# A minibinder against a PqqD family protein

The target is a PqqD family protein from Bacillaceae.

Target sequence: MTKFVKTKEYEASQFDDEWVILNTDQFTATKVNEVGGFCWGLLDNEHTVDSIAEEVKQHFEIVEDTESFKHDIDQFLKELHRYGLVTNVS

Starting design, 92 residues: MITIIPKGPNGFEPYIITAKLPLEESVKNGILPSDEFYEKVADMVFDDLIEMDKLEGRKVTKKRIKEYRKIGKLYARLLKERDKRLIKELNQ

Computed backbone of the complex, before any changes:
């Protein structure tokens, strides 16, 4: 079971319902929507795809089961990892 | 280069757009680019953030323009500092 956590090399700016995150090690500029920013914010602490999906369901009051959007969260976390904004821990 | 993750089918999907600029060739040769180059980088990041808003159909407000200008300038400043470090390492 893969756990993710936020890296420490970033500068983030939040406004309206979005975030812009600069990776200050690899120099990418990443914009995420409100749901993405919520997910990334949870990663001050270690989380799995499943625990993030449950937090998203609760916070956004999603009536559908987490299985309906869990794969989108997994893909999002993998892209954050690709751009150096999160890392895997075991 | 701007990378866009397409929306998923459910409307509650996270969304990500990422830009990355290639390393300037002069830095590989130990030469720091001009201040004008970094101003151009700041403008390119600003333009990309604006284009992201337009692609999403989001209204580009004065508040968003001001924030994106600030982000573009910060990105360029941090990139210049990275380039200075790389050049220092090459000269050692």
């Amino acid at each position: 079971m893969t756990k993710f956590v936020k890296t420490k090399e970033y500068e983030a700016s939040q406004f309206d319902d979005e975030w812009v995150i600069l990776n200050t090690d690899q120099f990418t500029a990443t914009k995420v929507n409100e749901v993405g920013g919520f997910c990334w914010g949870l990663l001050d602490n270690e989380h799995t795809v499943d625990s993030i999906a449950e937090e998203v369901k609760q916070h956004f009051e999603i009536v559908e089961d987490t299985e309906s959007f869990k794969h989108d969260i997994d893909q999002f976390l993998k892209e954050l990892h690709r751009y150096g904004l999160v890392t895997n821990v075991s | 280069m701007i990378t866009i993750i397409p929306k998923g089918p459910n409307g509650f999907e996270p969304y990500i757009i990422t830009a990355k600029l290639p390393l300037e060739e002069s830095v590989k040769n130990g030469i720091l680019p001009s201040d004008e180059f970094y101003e151009k980088v700041a403008d390119m990041v600003f333009d990309d953030l604006i284009e992201m808003d337009k692609l999403e159909g989001r209204k580009v407000t004065k508040k968003r323009i001001k924030e994106y200008r600030k982000i573009g300038k910060l990105y360029a400043r941090l990139l210049k500092e990275r380039d200075k470090r790389l050049i220092k390492e090459l000269n050692q």

The binder's second strand pairs with the target strand carrying A29 and K31, while binder P14 and I16 rest against the target's helices, around F76. The binder's two helices cover target F15, V20, L22 and F27, and its R58 and R64 form salt bridges with an acidic turn, target D16 to E18.

All structures and changes in binding are computed, not measured. Each trial modifies the baseline, the best design so far.

## Trial 1: I17->Y

Binder I17, in the second strand, shares a backbone hydrogen bond with target K31. The variant is predicted to engage the target about as strongly as the baseline, which stays. The tyrosine only grazes target A29, suggesting that the larger side chain finds little to hold.

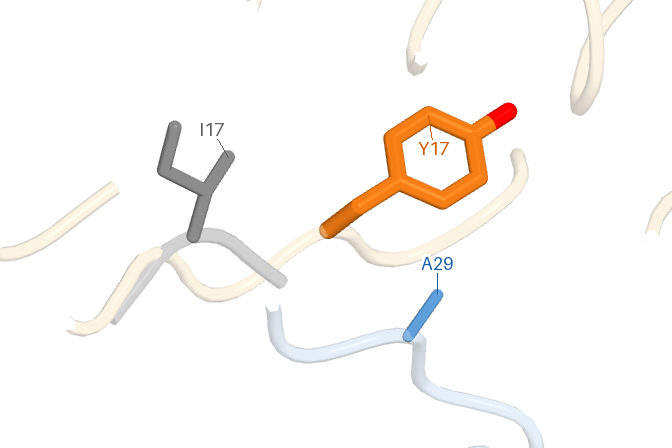
I17->Y near target A29, the old binder overlaid on the new pose, with the old side chain gray, the new orange and target residues blue. In every panel, a dashed line is a polar contact in that particular model; some don't hold up in repeat predictions, and the text doesn't count them.

## Trial 2: F12->V + I17->D + R58->Y + I71->Y

Binder loop residues F12 and R58 meet target I62 and the acidic turn respectively, I17 pairs with target K31, and helical I71 covers target V20 and L22. As modeled, the set severely impairs binding and is dropped. No reliable pose emerges. Lost salt bridges or crowding could contribute, but no substitution is isolated.

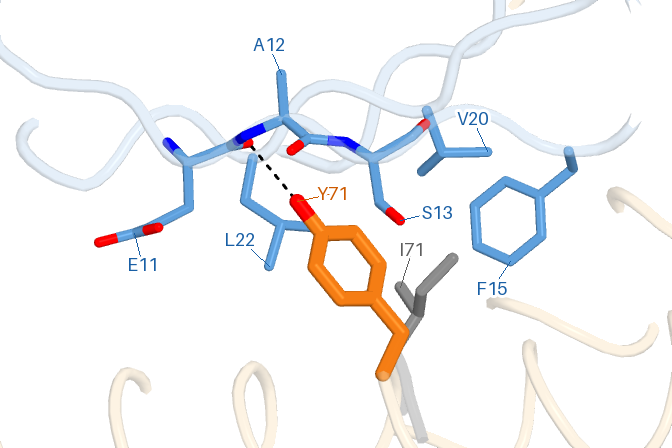
I71->Y with target F15, V20 and L22.

## Trial 3: L49->E

Binder L49, in the first helix, rests on target V20. Glutamate here strongly disfavors predicted binding and is rejected. The binder can no longer be placed confidently, probably because burying a carboxylate against valine costs hydration without compensation.

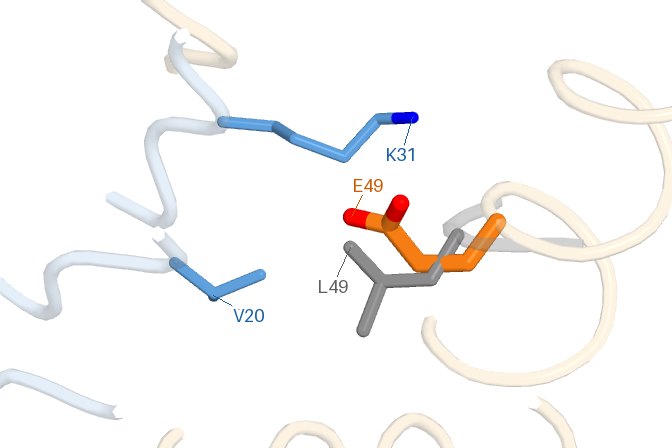
L49->E overlaid on the earlier pose, beside target V20 and K31.

## Trial 4: F12->L

Binder F12 reaches from its loop to target I62. The variant is expected to bind about as well as the baseline and is not adopted. Leucine just brushes target V35, so the aromatic ring seems dispensable.

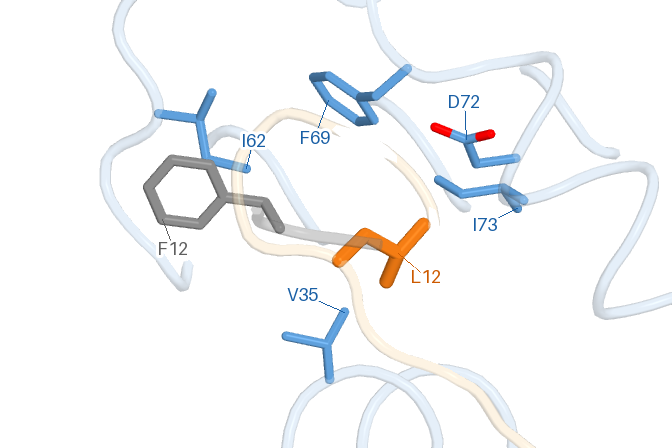
F12->L among target V35, I62 and F69.

## Trial 5: G8->K + K20->Q + M52->K + L78->V

Binder loop residue G8 has no steady partner, strand residue K20 touches target T28, and helical M52 and L78 touch target K31 and F27 respectively. The modeled combination appears to impair binding and is discarded. Binder positions 20 and 52 lose their contacts, while V78 meets target T24 and F27. Lysine near target K31 may be repelled, though its share is unknown.

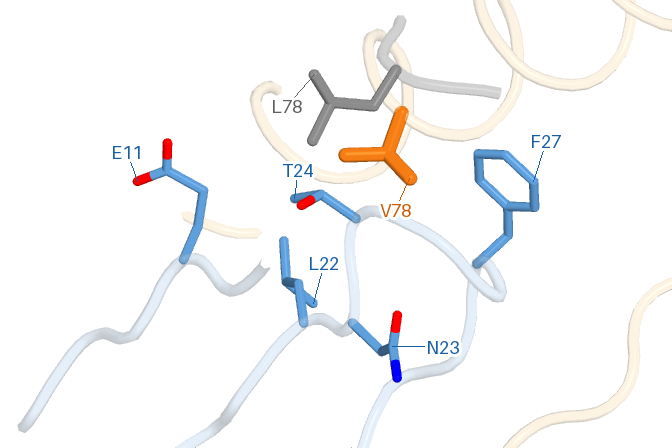
L78->V with target L22, T24 and F27.

## Trial 6: D83->H

Binder D83, in the second helix, makes no lasting target contact. Histidine favors predicted binding and enters the baseline. It too lacks a partner, but binder I16 gains target L80, binder I71 gains target F15, and binder R82 hydrogen-bonds to the backbone of target D25. The benefit is presumably indirect.

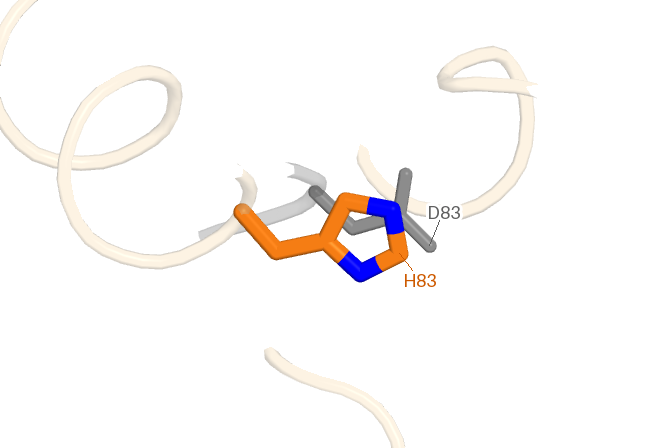
D83->H, with no target residue close enough to draw.

## Trial 7: F12->L

In this baseline, binder F12 lies against target F60 and I62. Predicted engagement is about equal with leucine, so phenylalanine stays. The pose shifts: leucine meets target V35 and F76, while two hydrogen bonds to target N33 disappear. Gains and losses may cancel.

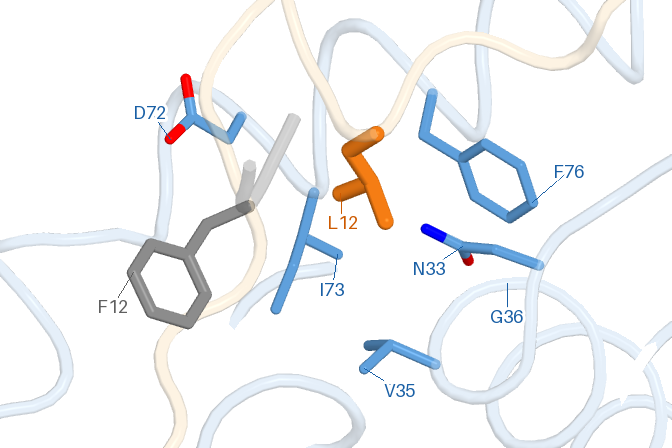
F12->L near target N33, V35 and F76, the old binder overlaid on the new pose.

## Trial 8: L78->Y

Binder L78, in the second helix, leans on target F27. Tyrosine greatly impairs modeled binding and is rejected. It leaves that ring, touching target T24 and hydrogen-bonding to target E11. The polar bond probably cannot repay the cost of fitting a bulkier residue.

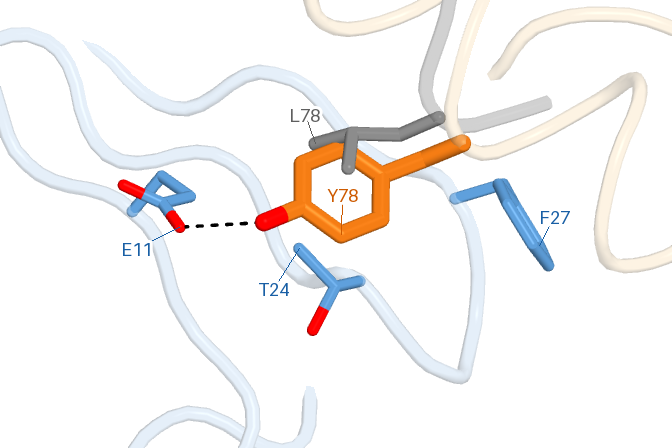
L78->Y with target E11, T24 and F27.

## Trial 9: P14->A

Binder loop residue P14 nestles among target V35, I73 and F76. Alanine disfavors predicted binding, and proline stays. Only the target F76 contact survives, and binder Y15 trades its bonds to target N33 for one to target K31. Proline likely both fills the hollow and shapes the loop.

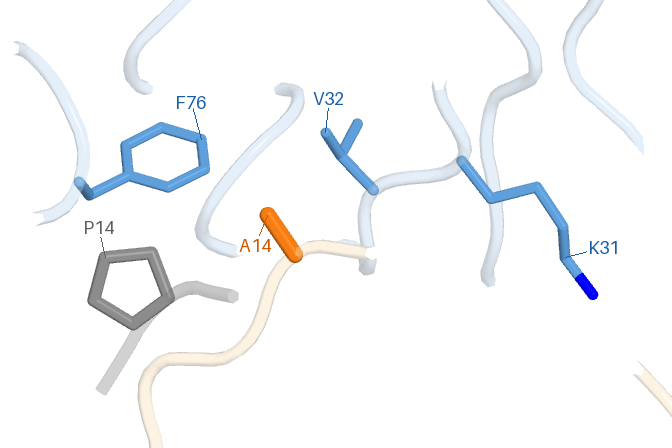
P14->A near target K31, V32 and F76, the old binder overlaid on the new pose.

## Trial 10: Y68->A

Binder Y68, in the second helix, contacts target F15. The variant is predicted to engage the target far more strongly and becomes the baseline. Alanine still touches that ring, and binder L21 gains packing and a backbone hydrogen bond with target F27, although binder D53 loses its salt bridge to target K31. Removing bulk plausibly lets the binder settle and extend its strand pairing.

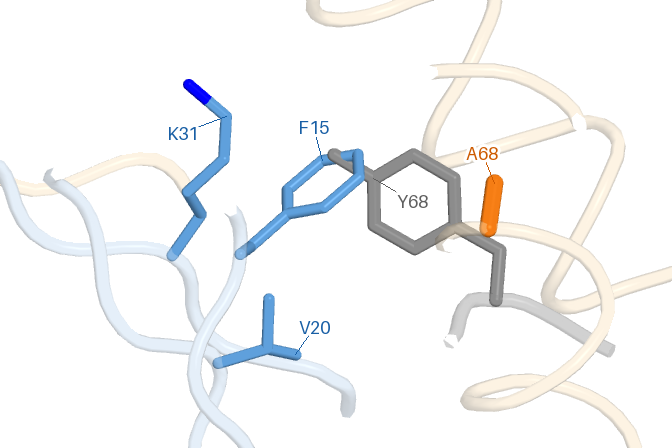
Y68->A with target F15, V20 and K31.

## Trial 11: R64->L

Binder R64, in the second helix, forms salt bridges with target D16 and E18, lies on target F15 and bonds to its backbone. Leucine sharply impairs computed binding and is discarded. Only the packing remains, suggesting that this acidic turn needs arginine's charge and hydrogen-bond donors.

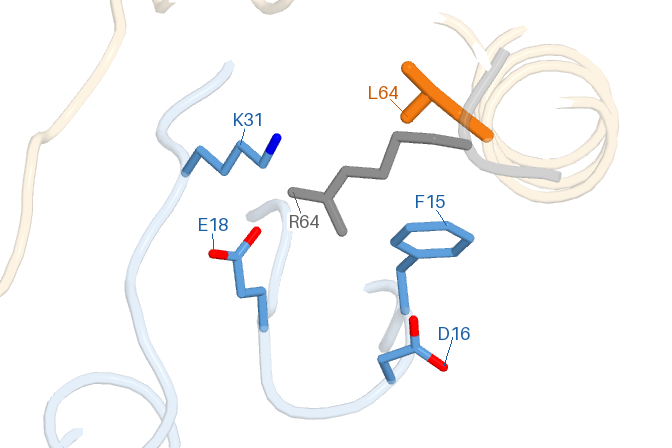
R64->L with target F15, D16 and E18.

## Trial 12: F46->Y

Binder F46, in the first helix, has no regular target partner. Tyrosine disfavors predicted binding and is not kept. It has no partner either, so the contacts leave this result unexplained.

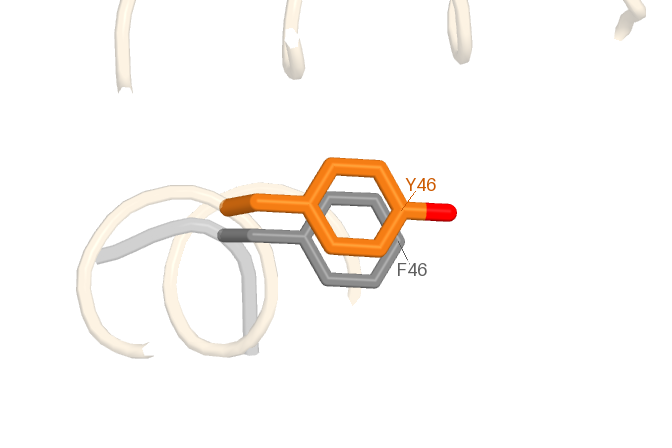
F46->Y, with no target residue close enough to draw.

## Trial 13: P14->M

Binder P14 still sits among target V35, I73 and F76. The variant is expected to engage the target far less strongly and is dropped. Methionine reaches all three, which implies that proline's compact shape and backbone restraint matter beyond hydrophobic contact.

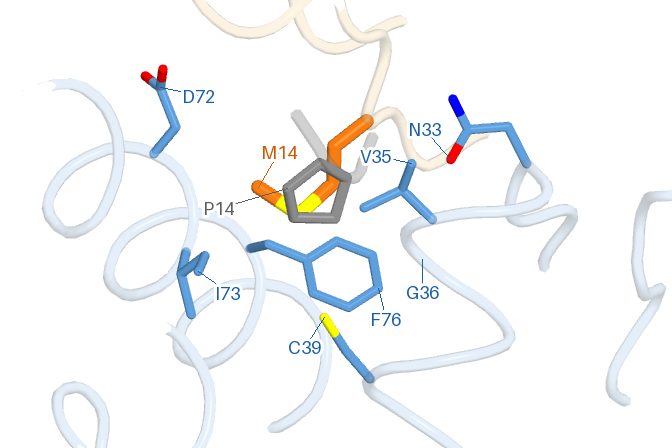
P14->M among target V35, I73 and F76.

## Trial 14: F12->K + E13->Y + M44->I + A68->Y

In the binder's loop, F12 touches target I62, E64 and F69, and E13 meets target N33 and D72. In its helices, M44 has no steady partner and A68 touches target F15. The modeled set greatly impairs binding and is rejected. Lysine retains only target I62, binder Y13 adds target E64, and binder Y68 hydrogen-bonds to target K31. Restored bulk at 68 is a likely contributor, given trial 10, but is not isolated here.

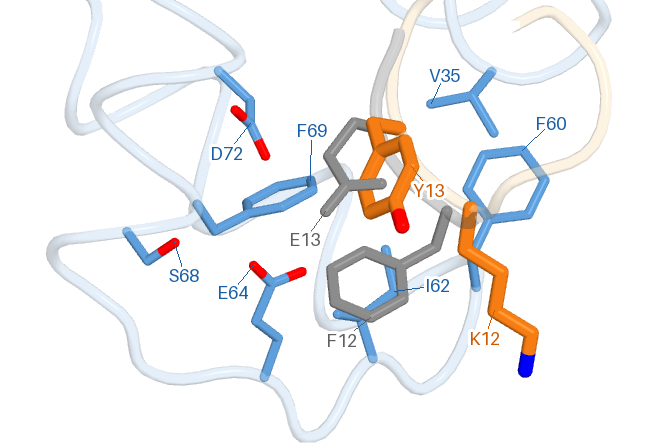
F12->K + E13->Y near target I62, E64, F69 and D72.

## Trial 15: I16->Q

Binder strand residue I16 fits among target T30, V32, F76, E79 and L80. Glutamine strongly disfavors predicted binding, so isoleucine stays. The new residue loses target V32 and reaches target Y83; its amide probably suits this largely nonpolar pocket poorly.

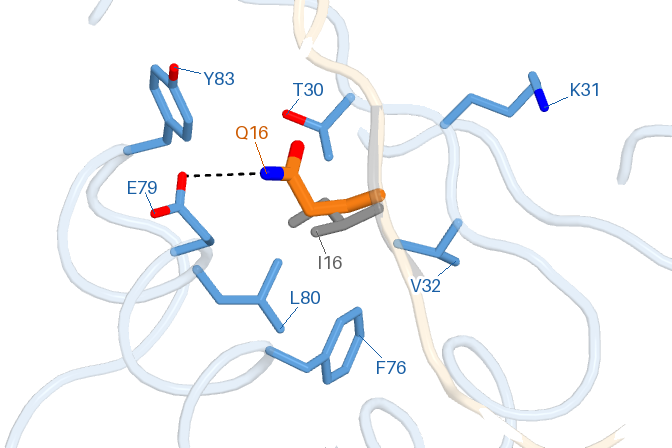
I16->Q among target V32, F76, L80 and Y83.

## Trial 16: F12->L + E13->G + I65->L + E67->K

Binder F12 touches target I62, E64 and F69, and binder E13 lies against the like-charged target D72. In the binder's second helix, I65 has no steady partner and E67 touches target F15. The variant is predicted to bind more strongly, and all four substitutions are carried forward.

Binder L12 makes only glancing contacts, G13 keeps a backbone bond to target N33, and K67 still meets target F15. Removing two carboxylates near acidic target surfaces may ease repulsion, though no single substitution can be credited.

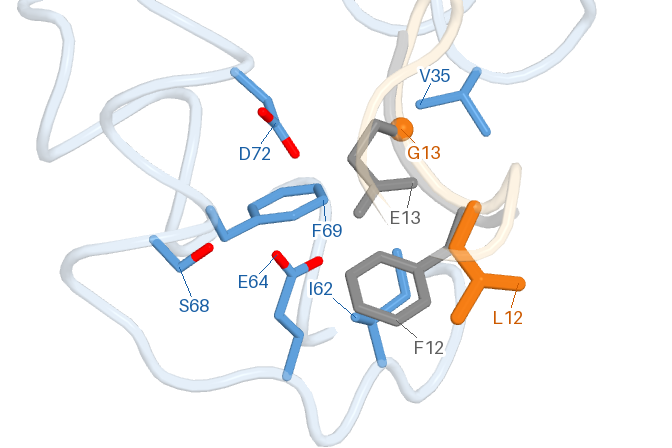
F12->L + E13->G near target V35, I62, F69 and D72.

## Trial 17: K67->M

Binder K67 lies along target F15. Methionine appears to impair modeled binding and is not kept. It touches target F15 and D16, so packing persists; the loss of positive charge near the acidic turn may be the cost.

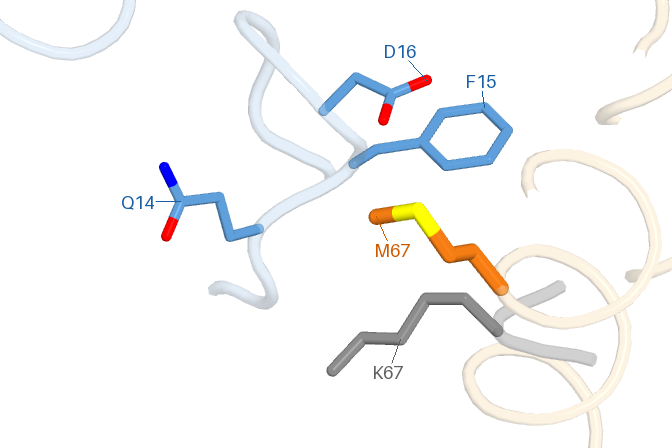
K67->M with target Q14, F15 and D16.

## Trial 18: P14->I + I17->D + E24->M + L79->Q

Binder P14 occupies its hollow, I17 pairs with target K31, loop residue E24 grazes target F27, and helical L79 covers target T24 and F27. Together the substitutions heavily disfavor predicted binding and are dropped. Isoleucine keeps proline's partners and aspartate keeps the pairing, but glutamine loses target T24 and binder Y15 loses its bonds to target N33. Losing proline is a plausible cause, though not isolated.

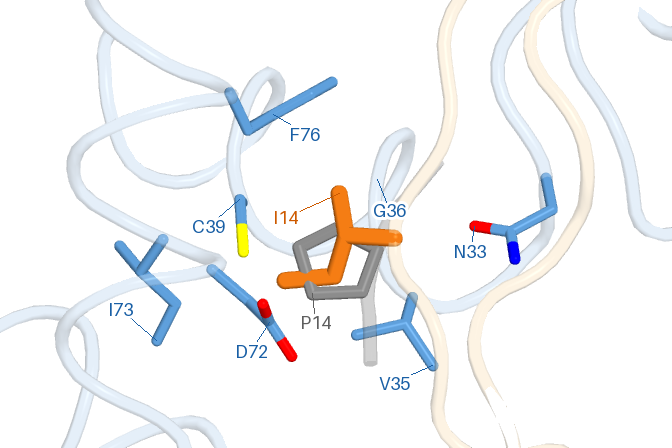
P14->I among target N33, V35, I73 and F76.

## Trial 19: I17->L

Binder I17 holds target K31 through its backbone. The variant is predicted to engage the target about as strongly as the baseline, which stands. Leucine preserves the bond, again suggesting that this side chain contributes little directly.

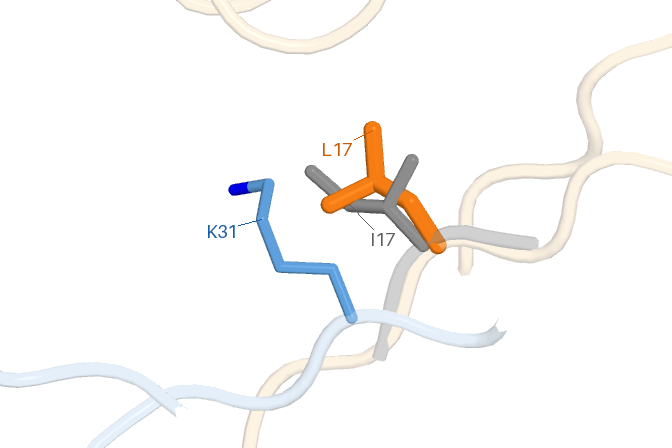
I17->L beside target K31.

## The final design and what the target wants

The best design carries F12->L + E13->G + I65->L + E67->K + Y68->A + D83->H. It is predicted to bind far better than the starting design, with a confidently modeled interface.

Final sequence: MITIIPKGPNGLGPYIITAKLPLEESVKNGILPSDEFYEKVADMVFDDLIEMDKLEGRKVTKKRLKKARKIGKLYARLLKERHKRLIKELNQ

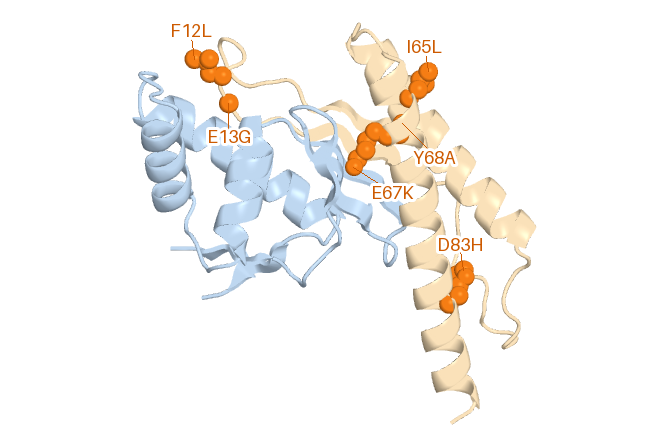
The final complex, target pale blue and binder pale orange, with side chains that differ from the start as orange spheres.

The predictions favor a binder backbone paired along target F27 to N33, anchored by proline at binder position 14 and a hydrophobic residue such as isoleucine at 16, both against target F76. Binder position 12 tolerates leucine or phenylalanine, and 17 accepts isoleucine, leucine or tyrosine.

On the binder's helices, they favor leucine at 49 against target V20, leucine at 78, and a small residue at 68 beside target F15. The target's acidic turn is best met by arginine at binder position 64, with lysine preferred to methionine at 67. Histidine at binder position 83 and phenylalanine at 46 are favored without steady target contact.

The predictions argue against polar groups at binder positions 16 and 49, tyrosine's bulk at 68 and 78, replacing the proline, and removing positive charge near the acidic turn.